Scientist: Which surface of the target, a phage lysozyme, does this nanobody cover? Here are the sequences.

Target: MALLRLAKTESFDGRAVYVKTNPIAYNDAKHGVAKIVMPHTHALDAPKADAGKVYGLELNSEVEIQGRVGRFLKIKELQKGKQVYVTGNRAYIVL

Starting nanobody: QVQLVESGGGLVQPGRSLRLSCAASGYTISGSLVAWYRQAPGKQRELVASISSEGSTYYADSVKGRFTISRDNGKNTVYLQMNSLKPEDTAVYYCNVPDKDYWGQGTQVTVSS

Structure prediction before any mutation:
Amino acid sequence: MALLRLAKTESFDGRAVYVKTNPIAYNDAKHGVAKIVMPHTHALDAPKADAGKVYGLELNSEVEIQGRVGRFLKIKELQKGKQVYVTGNRAYIVL
Amino acid sequence: QVQLVESGGGLVQPGRSLRLSCAASGYTISGSLVAWYRQAPGKQRELVASISSEGSTYYADSVKGRFTISRDNGKNTVYLQMNSLKPEDTAVYYCNVPDKDYWGQGTQVTVSS
Repeated sequence: MALLRLAKTESFDGRAVYVKTNPIAYNDAKHGVAKIVMPHTHALDAPKADAGKVYGLELNSEVEIQGRVGRFLKIKELQKGKQVYVTGNRAYIVL
Repeated sequence: QVQLVESGGGLVQPGRSLRLSCAASGYTISGSLVAWYRQAPGKQRELVASISSEGSTYYADSVKGRFTISRDNGKNTVYLQMNSLKPEDTAVYYCNVPDKDYWGQGTQVTVSS
């Protein structure tokens, strides 16, 4: 889980209001067994956020990672001979 | 400027209900996965419930059957209905948009006699 930071903002009545913010944390590792930690995580047909969904990855399941393209991870198992990807966002997947 | 604001927390007796709201401003959450996490003192933050943009839901085993997540896109708000509350549910509850790493400030829920 990424470290929380407080950011100051202001309420309608002029009092300072603090909100927690986190930077998105991405996996640095390029290889290994990753665990899915967010439901609704999908294997994707391209290494981009709006890529086509190929299949769902179950919460708490493990998937082997064999590389990285930017902020996306390459899943070792090919789908019909084609590379599939998953987000590298640690809210969804952790190596 | 994006804000997620949780509300609806409080002190309640075991067996009672609370409804938490996560109201978003500066960002339209209808297309986003929204999650509720909770963190009790001395414990790691845990995922409680989530709702996808398509309306698919997930619940942690500890809350399944007691908590219901829903969204009202017309009000740009996500809710967590918490029924049959237990002392073990005592925590700060946060809403979160993981794809943007937006977090609310948290709302305290305390379940005690």

Colleague: Mostly loops, including the target's N22 to I24, M38 to H40, and Y92. Numbering runs sequentially along each chain, without an antibody scheme. All structures and binding outcomes here are computed, not measured.

Scientist: What does D101→T in the binder's CDR3 do?

Colleague: It is predicted to be tolerated, ranking about level, so the start remains the incumbent. D101 lies against the target's N22, P23 and I24, hydrogen-bonding to the I24 backbone. Threonine gives up I24 but makes a backbone-to-backbone bond with N22, perhaps an even trade.

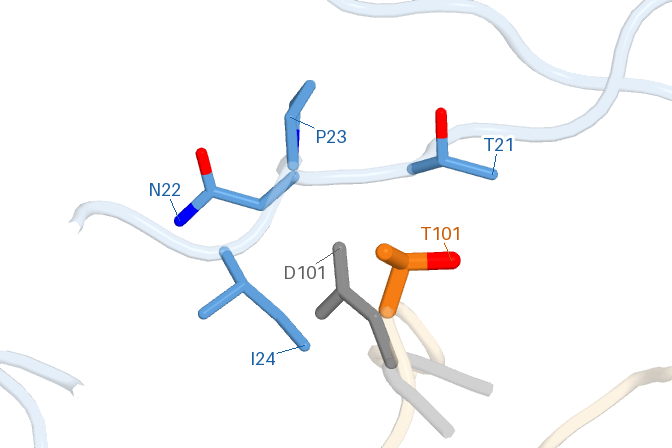
D101→T beside the target's N22 to I24, with the old side chain gray, the new orange and target residues blue. These views use one predicted model apiece and draw its polar contacts as dashes; some don't hold up in repeat predictions, and the text doesn't count them.

Scientist: How about G31→R and L33→R in CDR1, with S56→K in CDR2?

Colleague: That is a large predicted loss. Binder L33 rests on the target's M38 and H40, while the other two contribute little contact. Three long, positive side chains may suit this patch poorly, but the design cannot be placed reliably enough to tell.

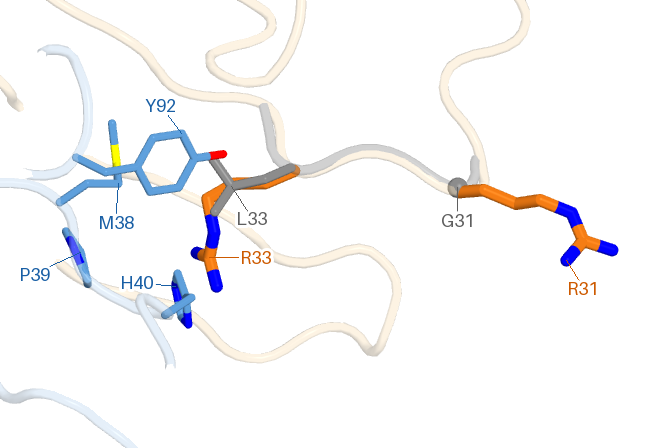
L33→R and G31→R, laid onto the earlier pose near the target's M38, H40 and Y92.

Scientist: And A35→M in CDR1, with S56→K and CDR3's K100→Q?

Colleague: It ranks worse. Binder A35 has no lasting target contact, and S56 and K100 only graze the target's H40 and I24. With the new pose uncertain, contacts don't explain the drop.

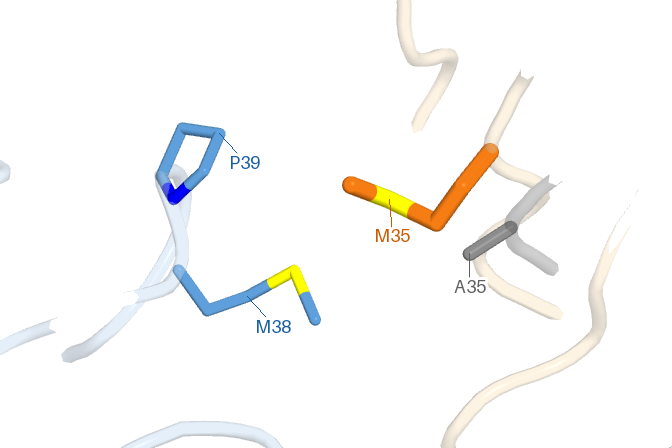
A35→M near the target's M38 and P39.

Scientist: What about A35→I, S50→V in CDR2, and D101→E?

Colleague: Predicted binding is much weaker, with no dependable pose. Binder S50 skims the target's P39 and H40, where valine might crowd, and glutamate lengthens the side chain facing I24. No single change can be blamed.

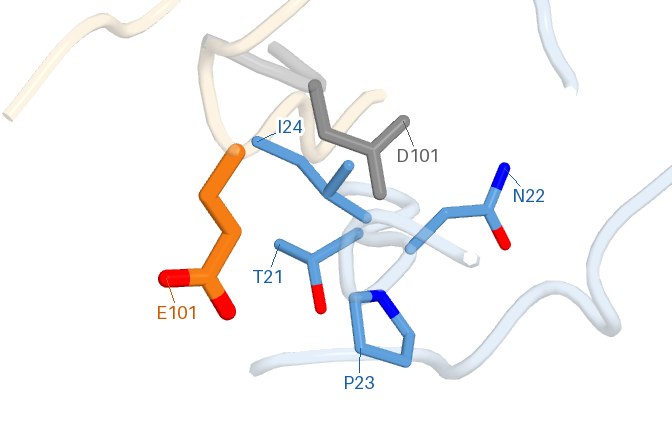
D101→E, laid onto the earlier pose beside the target's T21 to I24.

Scientist: Suppose we combine L33→P, CDR2's S52→T and K100→E?

Colleague: The combination is predicted to be damaging. Binder L33 and S52 both sit against the target's H40. Proline restricts the backbone and threonine adds a branch, which could disturb that fit, though the pose is unresolved.

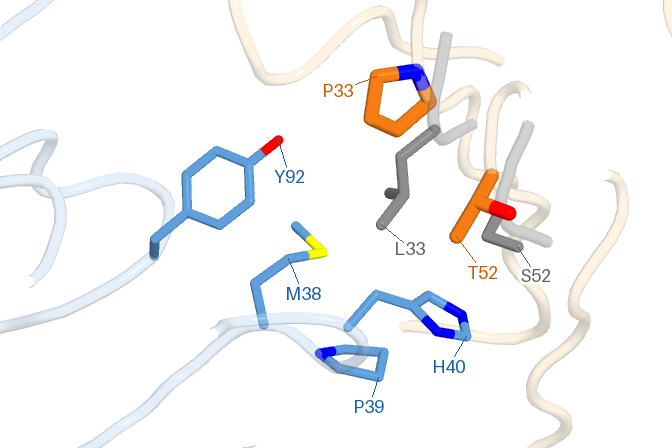
L33→P and S52→T near the target's M38, H40 and Y92.

Scientist: What comes of S56→E, D99→W in CDR3, and K100→E?

Colleague: A predicted gain, and all three enter the incumbent. D99 touches and hydrogen-bonds to the target's Y92. Tryptophan loses that bond but spreads across A49, T87 and Y92, and its backbone bonds to N89. Binder E56 settles against the target's H40, while E100 still only brushes I24. The ring's broad nonpolar face plausibly helps, but its share isn't isolated.

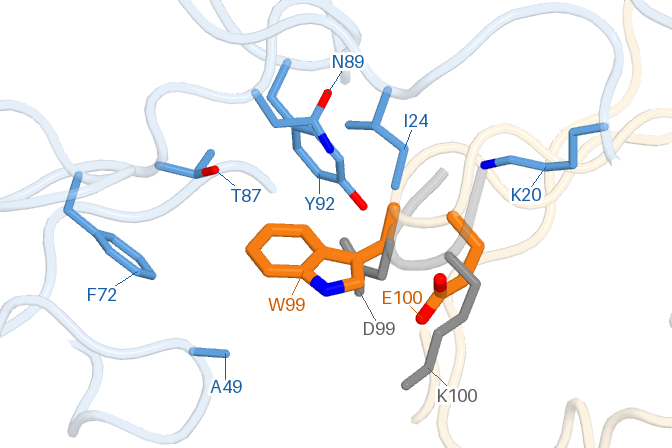
D99→W and K100→E, with the target's I24, A49, T87, N89 and Y92.

Scientist: From there, Y58→T in CDR2, with D101→E and Y102→F in CDR3?

Colleague: That ranks far worse. Binder Y58 covers the target's P39 and L59, whereas D101 and Y102 now make only glancing contacts. Threonine may be too short to replace the ring, but there is no trustworthy pose to check.

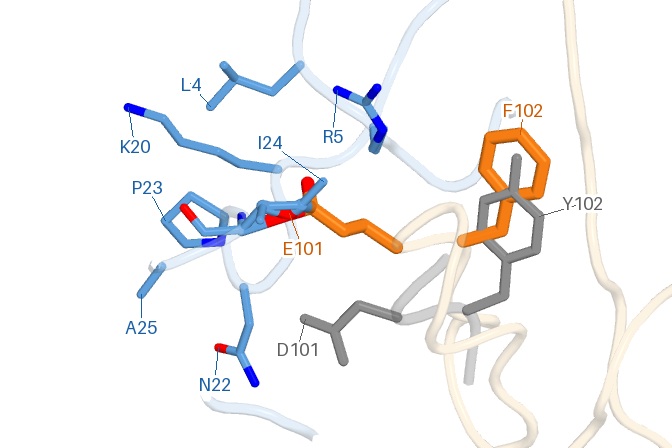
D101→E and Y102→F near the target's K20 and N22 to I24.

Scientist: How do S52→V, W99→S and E100→D fare?

Colleague: They bring a large predicted loss and an uncertain placement. Serine cannot span the target's A49, T87 and Y92 as tryptophan does, and valine puts a nonpolar branch beside H40. Either could matter, and shortening binder E100 can't be judged separately.

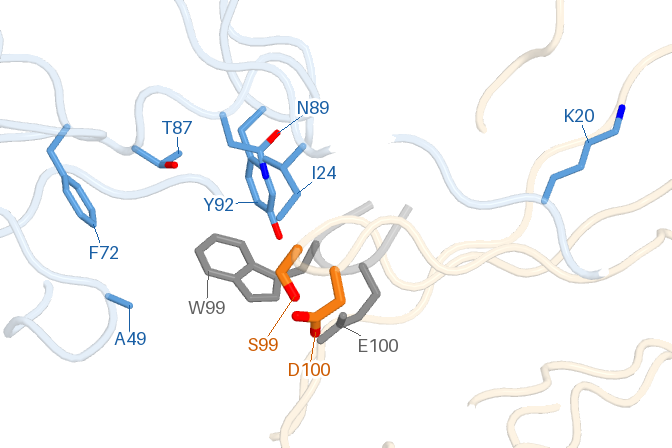
W99→S and E100→D, with the target's I24, A49, T87 and Y92.

Scientist: And Y58→W, D101→Y and Y102→T?

Colleague: Predicted binding is weaker. W58 keeps the contacts with the target's P39 and L59, but the binder shifts. Its Y101 only grazes the target's P23, A25 and R90, and T102 loses a faint touch on K20. Binder W99 gains I24 but loses T87 and the N89 bond, which may be the cost.

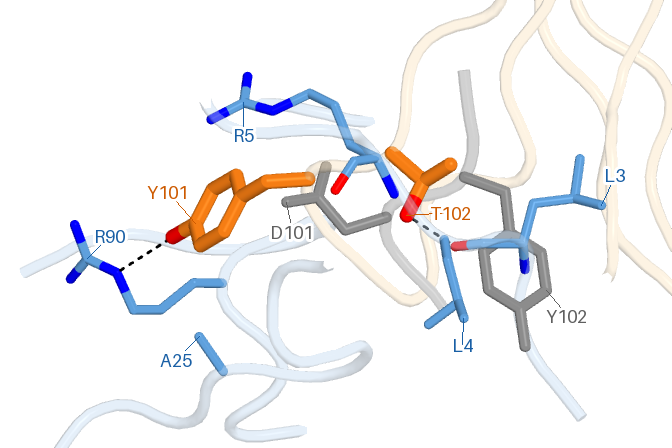
D101→Y and Y102→T near the target's A25 and R90, with the old binder laid onto the new pose.

Scientist: What if CDR2 takes S50→L, I51→N and S52→R?

Colleague: This is predicted to be very damaging. In the incumbent, S50 hydrogen-bonds to the target's H40, S52 leans on it and I51 skims it. Leucine has no hydroxyl and arginine needs much more room, possible reasons why no clear pose emerges.

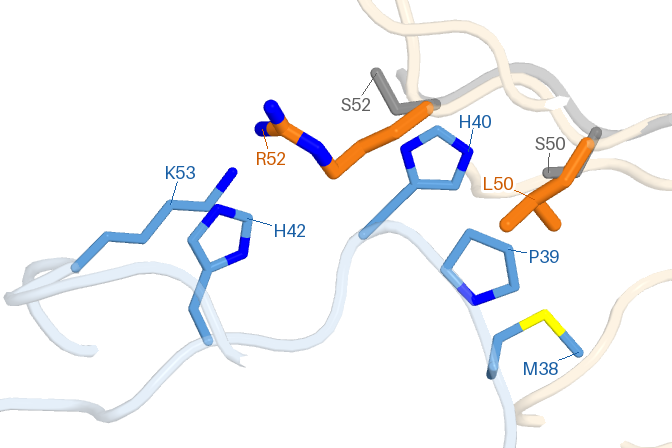
S52→R and S50→L, laid onto the earlier pose around the target's P39, H40 and K53.

Scientist: What about L33→D, CDR2's E54→D, and E56→S?

Colleague: It ranks better and becomes the incumbent. Aspartate at binder position 33 lets go of the target's M38, keeps H40 and adds a hydrogen bond to Y92, whose hydroxyl suits a carboxylate. D54 preserves the salt bridge to the target's K53, and the restored S56 eases off H40. The pose also moves, pairing binder D101 with the target's K20, so the gain has several possible sources.

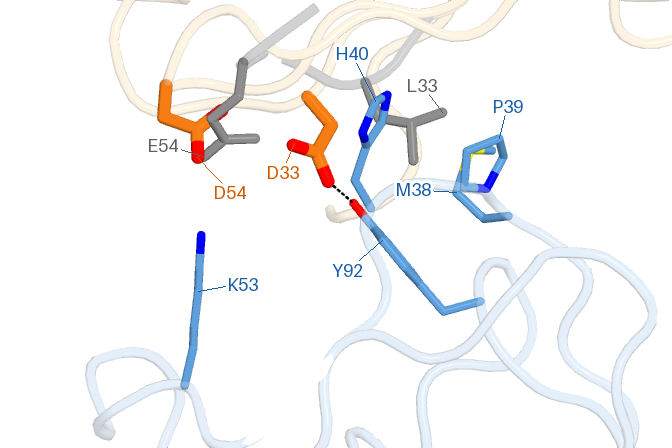
L33→D and E54→D, with the target's M38, H40, K53 and Y92.

Scientist: And D101→N alone?

Colleague: It is predicted to be advantageous and is carried forward. The salt bridge to the target's K20 disappears as the pose adjusts, and asparagine nestles against N22 and hydrogen-bonds to the P23 backbone. Its amide can donate a hydrogen bond, unlike a carboxylate, which may suit this loop.

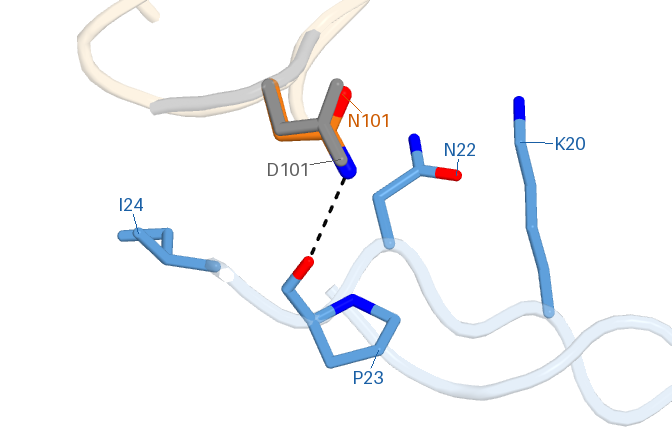
D101→N beside the target's K20, N22 and P23.

Scientist: What happens with D33→F, S52→H and N101→Y?

Colleague: Predicted binding is far weaker, and the placement is unclear. Three rings replace compact polar groups, two beside the target's H40 and one beside N22. Phenylalanine cannot keep the Y92 hydrogen bond, and crowding is also plausible.

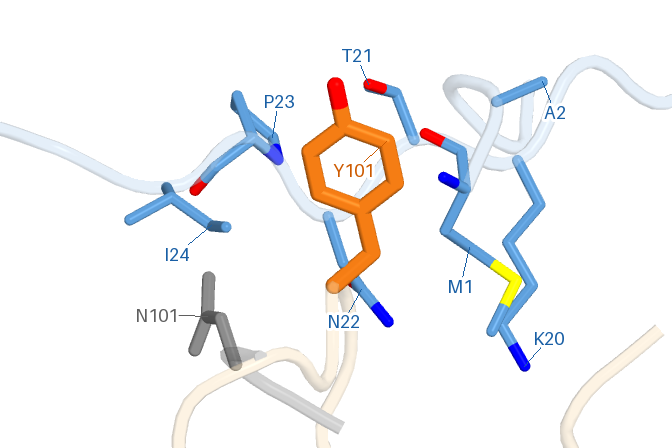
N101→Y, laid onto the earlier pose near the target's K20 to I24.

Scientist: How about D33→E, I51→V and Y102→W?

Colleague: That design ranks much worse. E33 keeps the bond to the target's Y92, reaches M38 and bonds to H40, while binder V51 and W102 make no sustained contact. The pose shifts, and binder S50 loses its own H40 bond. The longer acid may displace it, but the contacts don't clearly explain so large a drop.

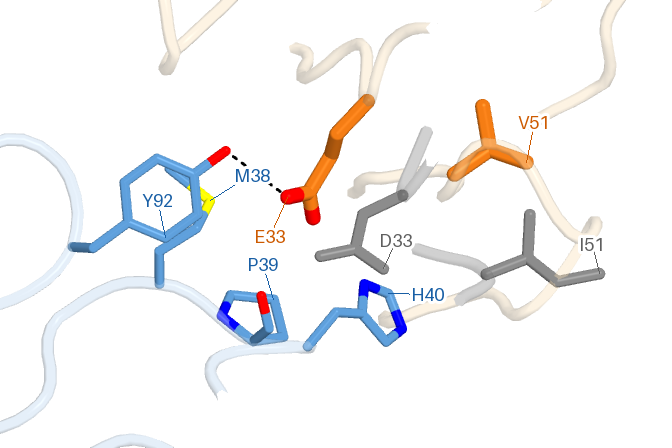
D33→E and I51→V near the target's M38, H40 and Y92.

Scientist: What does Y58→L do by itself?

Colleague: It causes a large predicted loss. Leucine still meets the target's P39 and L59, so the contacts alone don't account for it. A flat aromatic ring probably fits against proline better than a branched chain does.

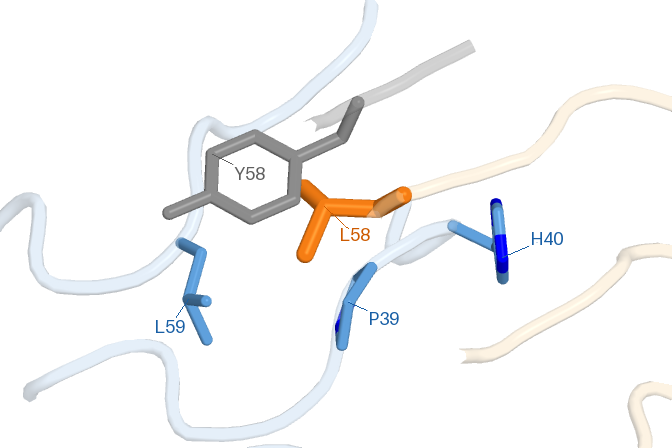
Y58→L with the target's P39, H40 and L59.

Scientist: And D33→E, S56→Y and N101→L?

Colleague: Together they are predicted to be severely damaging, leaving no reliable pose. Leucine lacks the amide suited to the target's P23 backbone, and the other two add bulk near H40. Both designs carrying E33 fare badly, though neither isolates it.

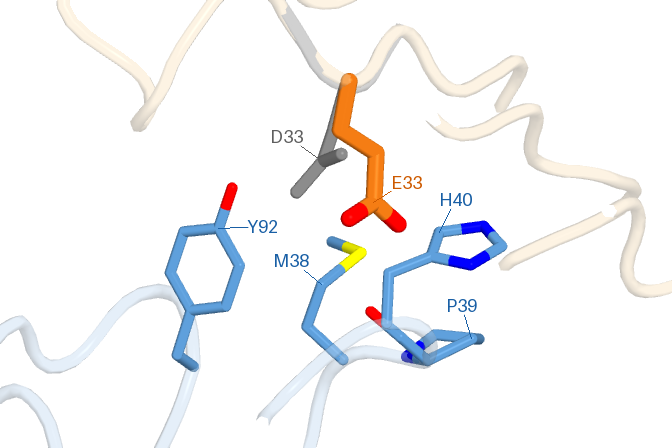
D33→E, laid onto the earlier pose beside the target's M38, H40 and Y92.

Scientist: What about P98→S in CDR3?

Colleague: It ranks far worse. Serine touches the target's M38 and Y92, as proline does, but the pose moves. Despite new contacts elsewhere, binder W99 loses the target's A49, and N101 loses its P23 bond. Proline's rigidity probably holds the loop in shape.

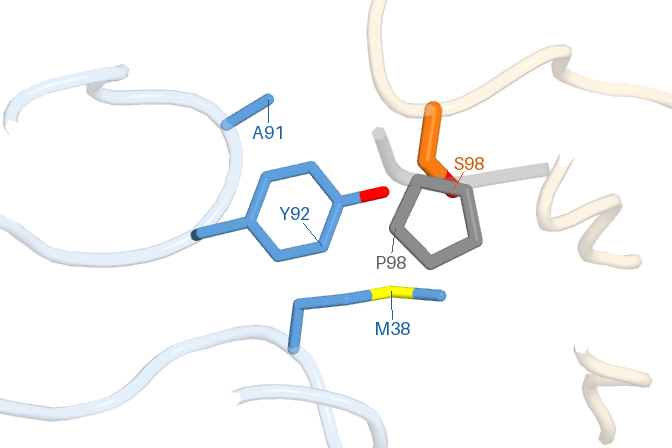
P98→S beside the target's M38, A91 and Y92.

Scientist: So which design is best overall?

Colleague: The one carrying L33→D, E54→D, D99→W, K100→E and D101→N. It ranks far better than the start, and its interface is predicted with confidence.

Final nanobody: QVQLVESGGGLVQPGRSLRLSCAASGYTISGSDVAWYRQAPGKQRELVASISSDGSTYYADSVKGRFTISRDNGKNTVYLQMNSLKPEDTAVYYCNVPWENYWGQGTQVTVSS

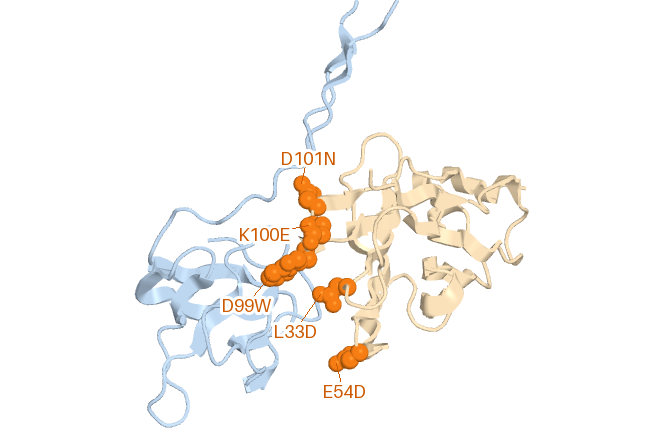
The final complex, target pale blue and binder pale orange, with side chains that differ from the start as orange spheres.

Scientist: What does this target want from a binder?

Colleague: Around the target's H40, the predictions favor compact polar residues: binder S50, S52 and D33, which also bonds to Y92. The target's P39 is covered by the binder's framework L47 and by Y58, which also reaches L59. In CDR3 they favor rigid P98 against the target's M38 and Y92, a broad W99 over A49, T87 and Y92, and a small neutral amide at 101 for N22 and the P23 backbone.

The clearest things to avoid, from single changes, are leucine at 58 and serine at 98. The predictions also disfavor bulky or positive side chains around H40 and large ones at 101, though that evidence comes only from combined changes.